The target was DMP19 C-terminal domain-containing protein, a DNA mimic protein from Weeksellaceae, and the binder was an 83-residue minibinder.

Target sequence: MANYPELETLLQSNEIDDILISLDNYINELCEYGENINVLTKPQMTFFLNQNFEKEINNGGLNQFFYNSSGEFSFETVQSLKEIKAFYTATILEEAICQFPNNNVPKDRDSREEIIEEIEHIANDVWEDLDSKLYEYEDNLSELNLSYIRNNIKYF

Starting design, the first working design: MSKERAIEEFEENEDNFEKLLKKIEPYLDEFAEPIEKLFELMKKIEKLYDKPELTKEDKKIFAEFFKAQFNFFLSVRRFLRKQ

This is the structural model for those sequences.
């Protein structure tokens, strides 16, 4: 059982960012920063994928999200966004995935990189437009993540 | 993730950080503190280039940079919306 032992105390904080940052640090240490994700519960994995999505998008957009290790979990990330009820954000990621042939983002890194290089001359224009929508944060991901944590506290 | 992949992902983030700095050149003083923190983390990561393998503590440094850059980019976007 992979419970964060001080989570209930942490959730008494009035600062959403402190809660999200502390839990993200704990989960990253638990899974060795992505090297051992099999130790994560489903709610921990959901939170982990959603946090990594936000970091990749803000640091380098959808192109970086697909190119980096996060791209291996593109479909799982769509589901993780839906799980916290971030439906608008999930739709944007689904639209971004449509740039890949057959809507298939390869899990193999070399295959995924090769396809990105083949499509990026058109896909990057689409992804840049989608990035602009993501940066507006129509879904309040911080509040949605917090609500999800509270509803699943015993699995964190 | 292997050391080589961690460095590759770091260098992509570093390139994006440099691009943002050029874009916000008139406002660099507004962000002096987070920029200085990011440069300090970059120097720590450079010291890891010679290590054959990354320890758990080394991976934490990469994660700290990734997170600090994320927070910096968010703050820049919020600032620019107010201009």
């Amino acid at each position: 059982m992979a419970n964060y032992p001080e989570l209930e105390t942490l959730l008494q904080s009035n600062e959403i960012d402190d809660i999200l940052i502390s839990l993200d640090n704990y989960i990253n240490e638990l899974c060795e920063y992505g090297e051992n994700i099999n130790v994560l519960t489903k709610p921990q994995m959901t939170f982990f994928l959603n946090q990594n999505f936000e970091k990749e998008i803000n640091n380098g957009g959808l192109n970086q999200f697909f190119y980096n290790s996060s791209g291996e979990f593109s479909f799982e990330t769509v589901q993780s966004l839906k799980e916290i009820k971030a439906f608008y954000t999930a739709t944007i990621l689904e639209e971004a995935i449509c740039q890949f042939p057959n809507n298939n983002v390869p899990k193999d890194r070399d295959s995924r990189e090769e396809i990105i290089e083949e499509i990026e001359h058109i896909a990057n224009d689409v992804w840049e437009d989608l990035d602009s929508k993501l940066y507006e944060y129509e879904d309040n991901l911080s509040e949605l993540n917090l609500s999800y944590i509270r509803n699943n506290i015993k699995y964190f | 993730m292997s050391k080589e992949r961690a460095i590759e992902e770091f260098e992509e983030n570093e390139d994006n950080f440099e691009k943002l700095l050029k874009k916000i050149e008139p406002y660099l003083d507004e962000f002096a503190e987070p920029i200085e923190k990011l440069f300090e983390l970059m120097k720590k990561i450079e010291k890891l280039y010679d290590k054959p393998e990354l320890t758990k503590e080394d991976k934490k440094i990469f994660a700290e940079f990734f997170k600090a850059q994320f927070n910096f980019f968010l703050s820049v976007r919020r600032f620019l919306r107010k201009q």

All structures and all binding effects described here were computed, and none was measured.

### Round 1: Q69F, F70D and F73L

Three replacements were made together on binder helix 3. Q69 had packed on target N59, F73 on N58 and N59, and F70 on E54, K55 and N58, with F70's backbone also hydrogen bonded to N59. The triple variant was a far poorer predicted binder than the working design, which stayed unchanged. The model found no placement it could trust, so there were no new contacts to read. One possible reason is that D70 put a negative charge where an aromatic ring had packed, close to the acidic E54, but the three replacements were not separated.

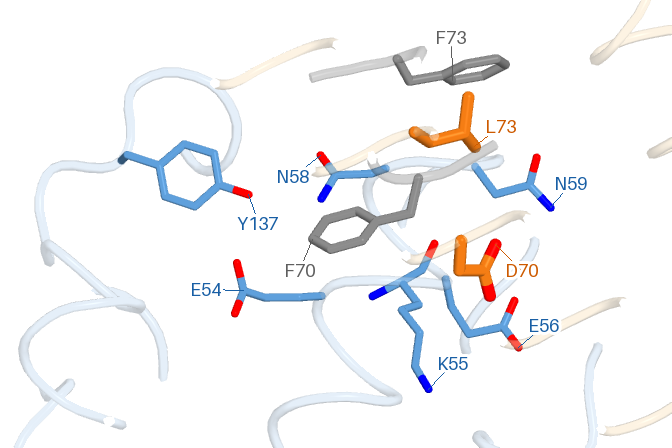
Binder replacements F70D and F73L near target residues E54, K55, E56, N58, N59 and Y137, with the old side chains in gray, the new ones in orange and the target's residues in blue. Each close-up shows one of several predicted models, with close polar atoms joined by dashes; some don't hold up in repeat predictions, and the text doesn't count them.

### Round 2: E12W

E12, on binder helix 1, had packed on target Y67. Here it alone was replaced, by a much larger aromatic residue. By the model, the variant was far less likely to bind than the working design, and E12 was kept. Again no reliable pose emerged, so the contacts do not explain the drop. The bulk of tryptophan may simply have been too much for this position.

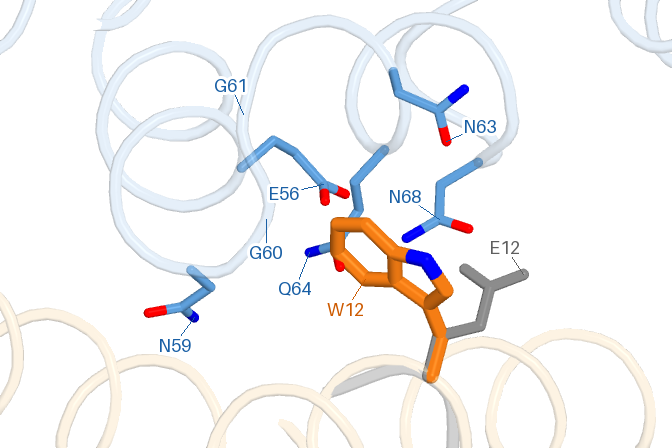
Binder replacement E12W, laid onto the earlier design's pose, near target residues E56, N59, G60, G61, N63, Q64 and N68.

### Round 3: N71Y

N71, on helix 3, had made no steady contact with the target. Its replacement by tyrosine ranked higher than the working design and was carried forward. Y71 packed on target D17 and I21, and nearby binder K67 gained a salt bridge with D24 and packing on K55. A likely reason is that the large aromatic side chain offered I21 a nonpolar surface that asparagine had not.

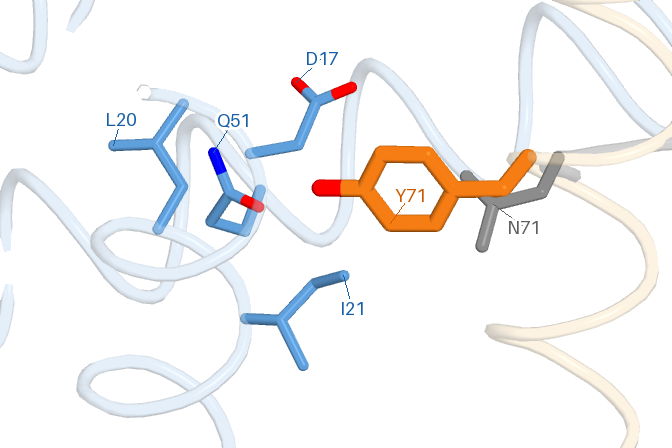
Binder replacement N71Y near target residues D17, L20, I21 and Q51.

### Round 4: A63H

With Y71 in place, the small A63 of helix 3 packed on target Y33. Histidine was tried there. The model ranked the variant about level with the working design, so A63 stayed. H63 hydrogen bonded to D24, N28 and K55 and packed on N28 and Y33, while binder K59 gained a salt bridge with E35. However, K67 lost both its salt bridge with D24 and its packing on K55, and these losses may have offset the gains.

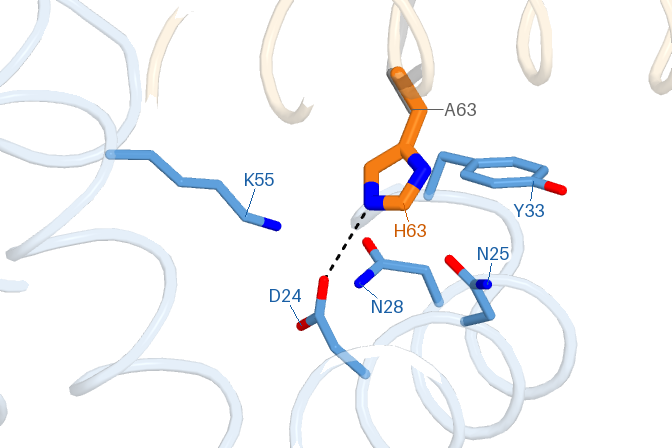
Binder replacement A63H near target residues D24, N25, N28, Y33 and K55.

### Round 5: F70Y

This round returned to F70, whose ring packed on target E54, K55 and N58, and added only a hydroxyl group. The result was a poorer predicted binder than the working design, and phenylalanine was retained. Y70 kept all the packing and the backbone hydrogen bond to N59, and gained a hydrogen bond to E54. Elsewhere, binder K56 lost its salt bridge with E29. The extra polar group may have cost more in this packed spot than its new hydrogen bond returned.

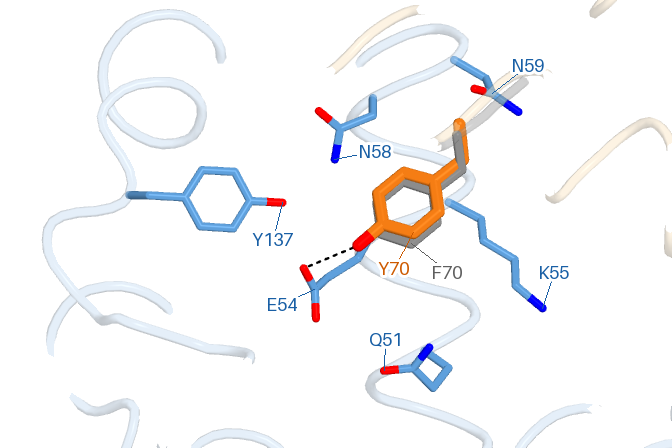
Binder replacement F70Y near target residues Q51, E54, K55, N58, N59 and Y137.

### Round 6: N16D

N16, on helix 1, used its side chain to hydrogen bond to the backbone of target N59 and to Q64. Aspartate is nearly the same size but carries a negative charge. The variant ranked lower than the working design, and N16 was kept. D16 held only faint contact with N59, G60 and Q64, with neither hydrogen bond remaining; E12 also lost its packing on Q64, and K67 its packing on K55. The neutral amide probably suited these polar partners better than a charged carboxylate.

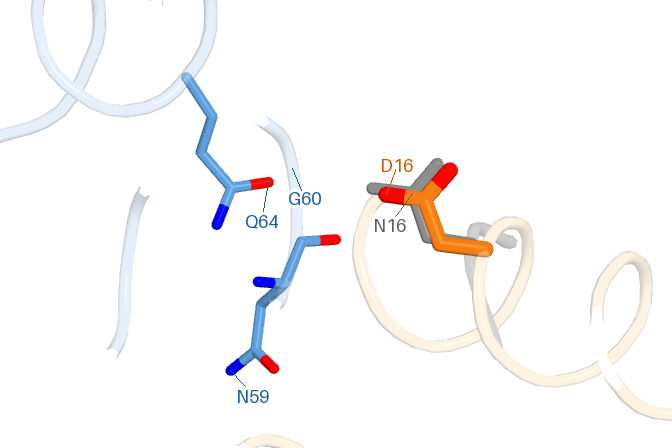
Binder replacement N16D near target residues N59, G60 and Q64.

### Round 7: M1R, R5Y and F73H

Two replacements fell at the start of the binder and one on helix 3. M1 had a backbone hydrogen bond to target E35. R5 formed salt bridges with D110 and E113 and packed on R109, despite the like charge there. F73 packed on N58 and N59. Taken together, the changes left predicted binding much as it was, and none was adopted. R1 took up a salt bridge with D110, Y5 still packed on R109, and H73 kept its packing while adding a hydrogen bond to the backbone of N58. The new positive charge at position 1 may have partly made up for the one lost at position 5.

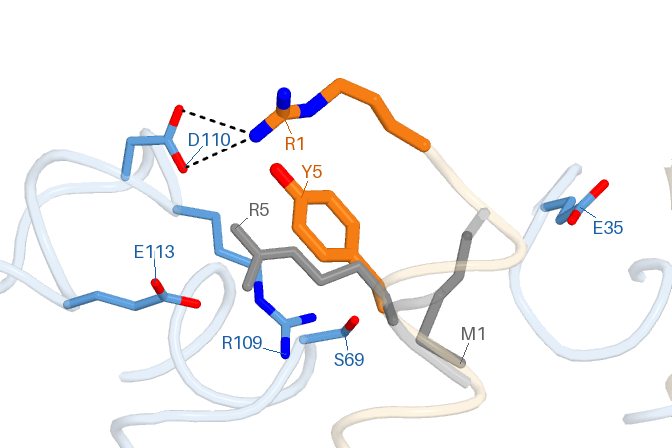
Binder replacements M1R and R5Y near target residues E35, S69, R109, D110 and E113.

### Round 8: Q69L

Q69 packed on target N59 from helix 3. Leucine, similar in size but nonpolar, took its place. The model saw little to choose between this variant and the working design, which kept glutamine. L69 packed on N59 just as Q69 had, so the contact seems to have needed no particular polarity.

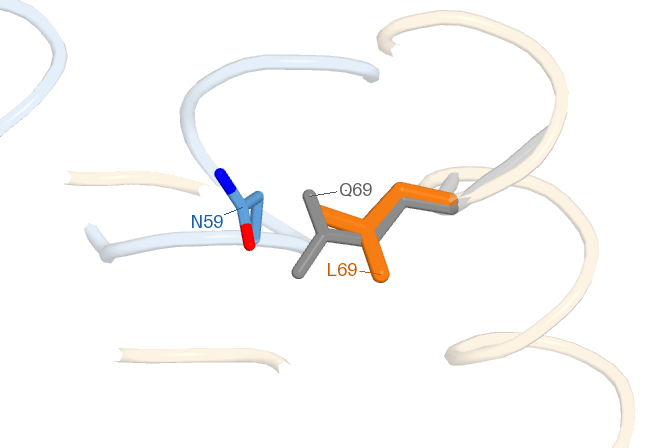
Binder replacement Q69L near target residue N59.

### Round 9: K56L

K56, on helix 3, formed a salt bridge with target E29. Leucine gave up that charge for a nonpolar side chain. The variant was a better predicted binder than the working design, and L56 was carried forward alongside Y71. L56 packed on E32 and Y33, while E12 lost its packing on Q64. Nonpolar contact beside the aromatic Y33 may have been worth more than the salt bridge.

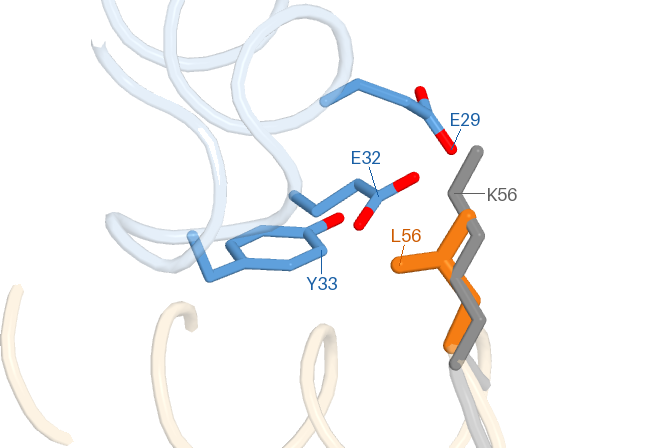
Binder replacement K56L near target residues E29, E32 and Y33.

### Round 10: K59M

K59, another helix 3 residue, packed on target Y33. Methionine kept a long side chain there but removed its charge. Predicted binding was essentially unchanged, and the lysine stayed. M59 still packed on Y33, although binder F66 lost its packing on E56 and N59. Y33 appears to have accepted either long side chain.

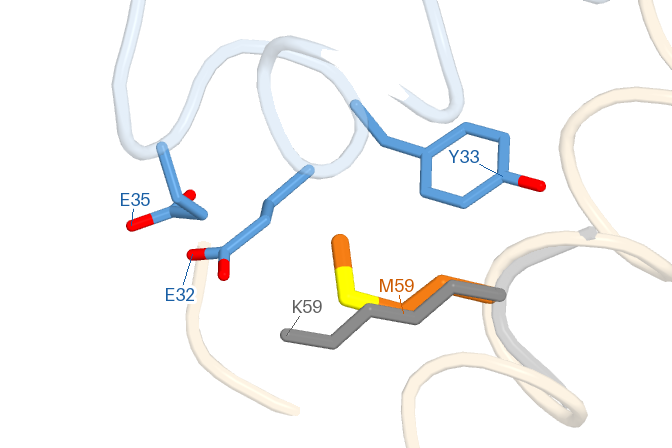
Binder replacement K59M near target residues E32, Y33 and E35.

### Round 11: E9I, F70Y and F73L

E9, on helix 1, formed a salt bridge with target R109 and packed on N68, though it sat near the like-charged E56. It was replaced together with F70, which packed on E54, K55 and N58, and F73, which packed on N58 and N59. The combination ranked far lower than the working design, which did not change. No dependable pose was found. F70Y alone had brought a smaller drop in round 5, so the rest probably came from the other replacements or from the combination; losing E9's charge opposite R109 is one candidate.

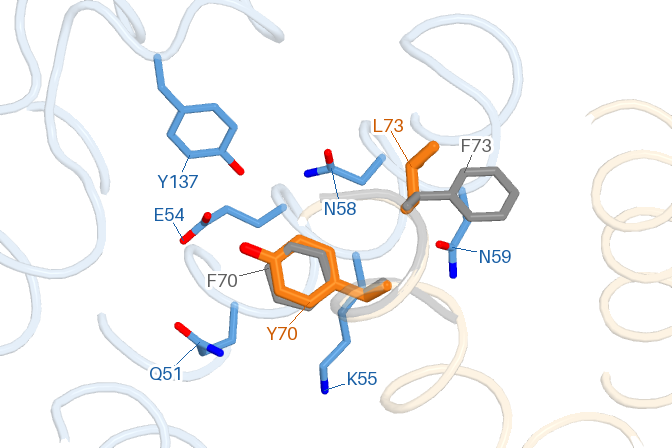
Binder replacements F70Y and F73L, laid onto the earlier design's pose, near target residues Q51, E54, K55, N58, N59 and Y137.

### Round 12: E9K, K60N and Y71K

This set reversed the charge of E9, the partner of target R109, shortened K60, which packed on Y33, and replaced Y71, which packed on D17 and I21. By the model, the triple variant was far less likely to bind than the working design, and all three residues were kept. The binder settled in a different pose, where K9 hydrogen bonded to S69, N60 had no steady contact and K71 reached only I21. Putting a positive charge at position 9 removed a salt bridge with R109, which may have contributed, but the effects cannot be separated.

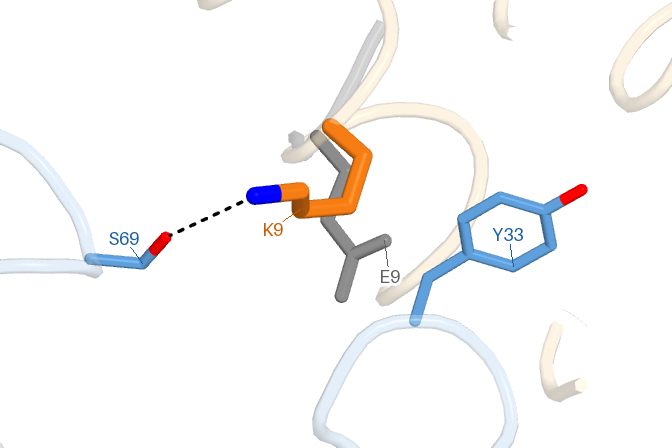
Binder replacement E9K, with the old binder laid onto the new pose, near target residues Y33 and S69.

### Round 13: K67V

K67, on helix 3, had many contacts: a salt bridge with target D24, hydrogen bonds to N25 and the backbone of I21, and packing on I21, D24 and K55, the last a like charge. Valine could keep only nonpolar contact. Even so, the variant ranked about equal to the working design, and K67 remained. V67 packed on I21 alone, and F66 lost its backbone hydrogen bond to N59. Relief from the like charge of K55 may have helped to balance the lost polar contacts.

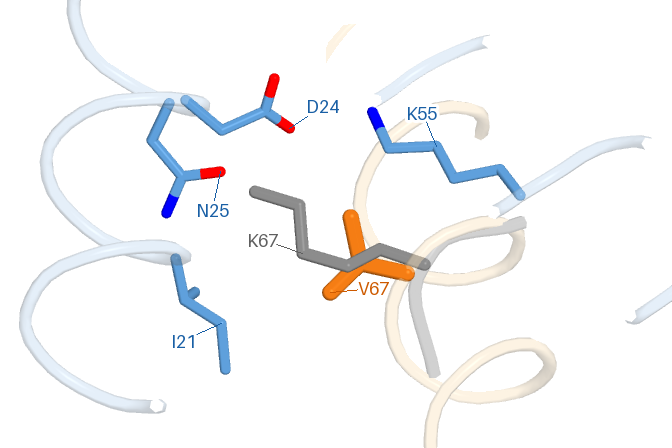
Binder replacement K67V near target residues I21, D24, N25 and K55.

### Round 14: E12Q, N13D and F73V

On helix 1, E12 now had only slight contact with target Q64, while N13 hydrogen bonded to Q64. On helix 3, F73 packed on N58 and N59. The three replacements together gave a better predicted binder than the working design, and all were carried forward. Q12 packed on Y67 and hydrogen bonded to N68. D13 kept the bond to Q64 and packed on N59, though near the like-charged E56, and V73 packed on N58 alone. Q12's neutral, polar side chain probably suited N68, but no single replacement can be credited.

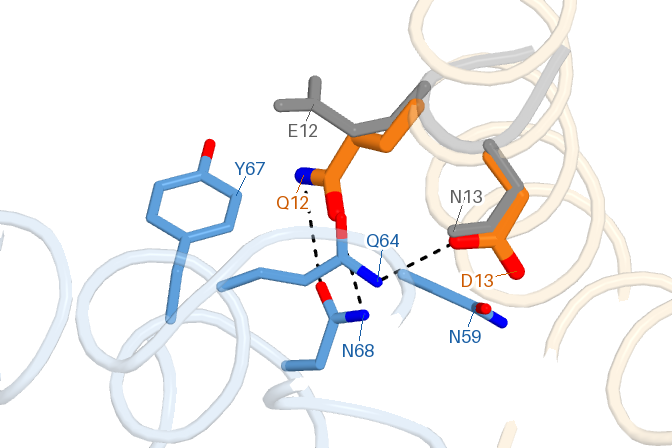
Binder replacements E12Q and N13D near target residues N59, Q64, Y67 and N68.

### Round 15: Q69L

The replacement from round 8 was repeated in the updated design, where Q69 still packed on target N59. Once more the predicted ranking hardly moved, and glutamine stayed. L69 made the same contact with N59, in keeping with a position that has little preference between the two.

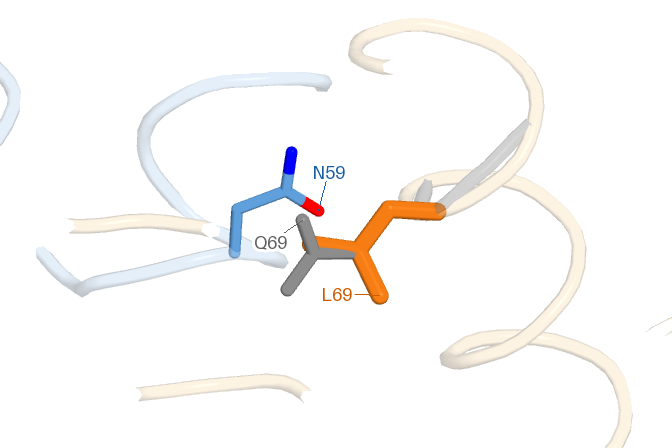
Binder replacement Q69L near target residue N59, in the updated design.

### Round 16: A63H

Histidine was also tried again at A63, which packed on target Y33. It ranked about the same as the working design and was not adopted. H63 again hydrogen bonded to D24, N28 and K55 and packed on N28 and Y33. K67 again lost its salt bridge with D24 and its packing on K55, and Y71 lost its packing on D17. As before, gains and losses may have cancelled.

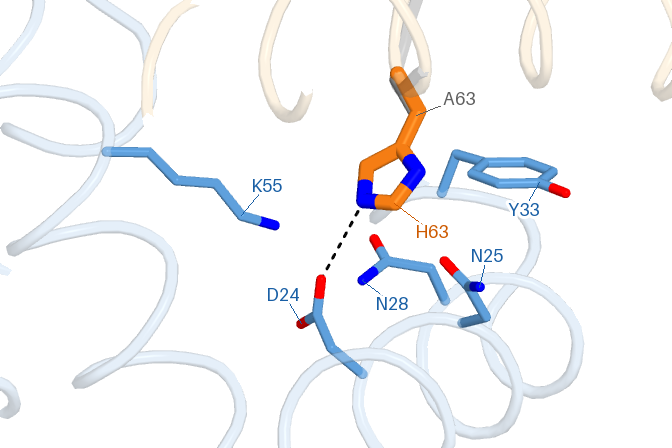
Binder replacement A63H near target residues D24, N25, N28, Y33 and K55, in the updated design.

### Final design

The best design carried N71Y, K56L, E12Q, N13D and F73V, and was a far better predicted binder than the starting design.

Final sequence: MSKERAIEEFEQDEDNFEKLLKKIEPYLDEFAEPIEKLFELMKKIEKLYDKPELTLEDKKIFAEFFKAQFYFVLSVRRFLRKQ

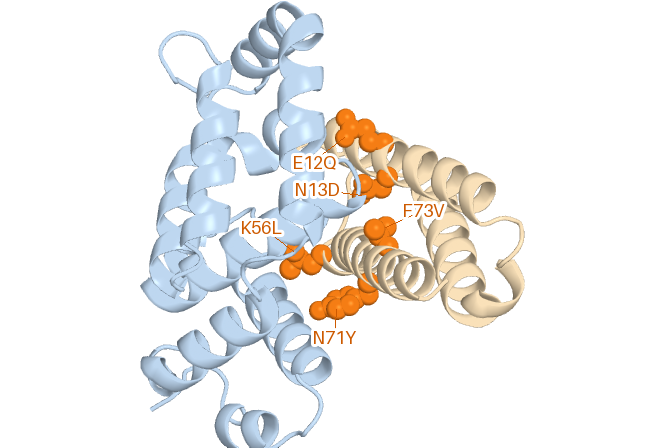
The whole final complex, with the target in pale blue, the binder in pale orange and the side chains that differ from the starting design as orange spheres.

### What this target favored

The predictions favored nonpolar or aromatic side chains at three helix 3 positions: phenylalanine at 70, against E54, K55 and N58; tyrosine at 71, reaching I21; and leucine at 56, beside E32. On helix 1 they favored a neutral amide at 16, for N59 and Q64. Glutamine at 12, aspartate at 13 and valine at 73 did well only as a group, so their separate merits remain open.

An acid at 9 faced R109, and both sets that removed it fared badly, though always with other changes. R5 paired with D110 and E113, yet its loss was tolerated when M1R came with it. Positions 59, 63, 67 and 69 accepted the single replacements tried, with little predicted effect.

The predictions advised against tryptophan at 12, a negative charge at 16 and even an added hydroxyl at 70.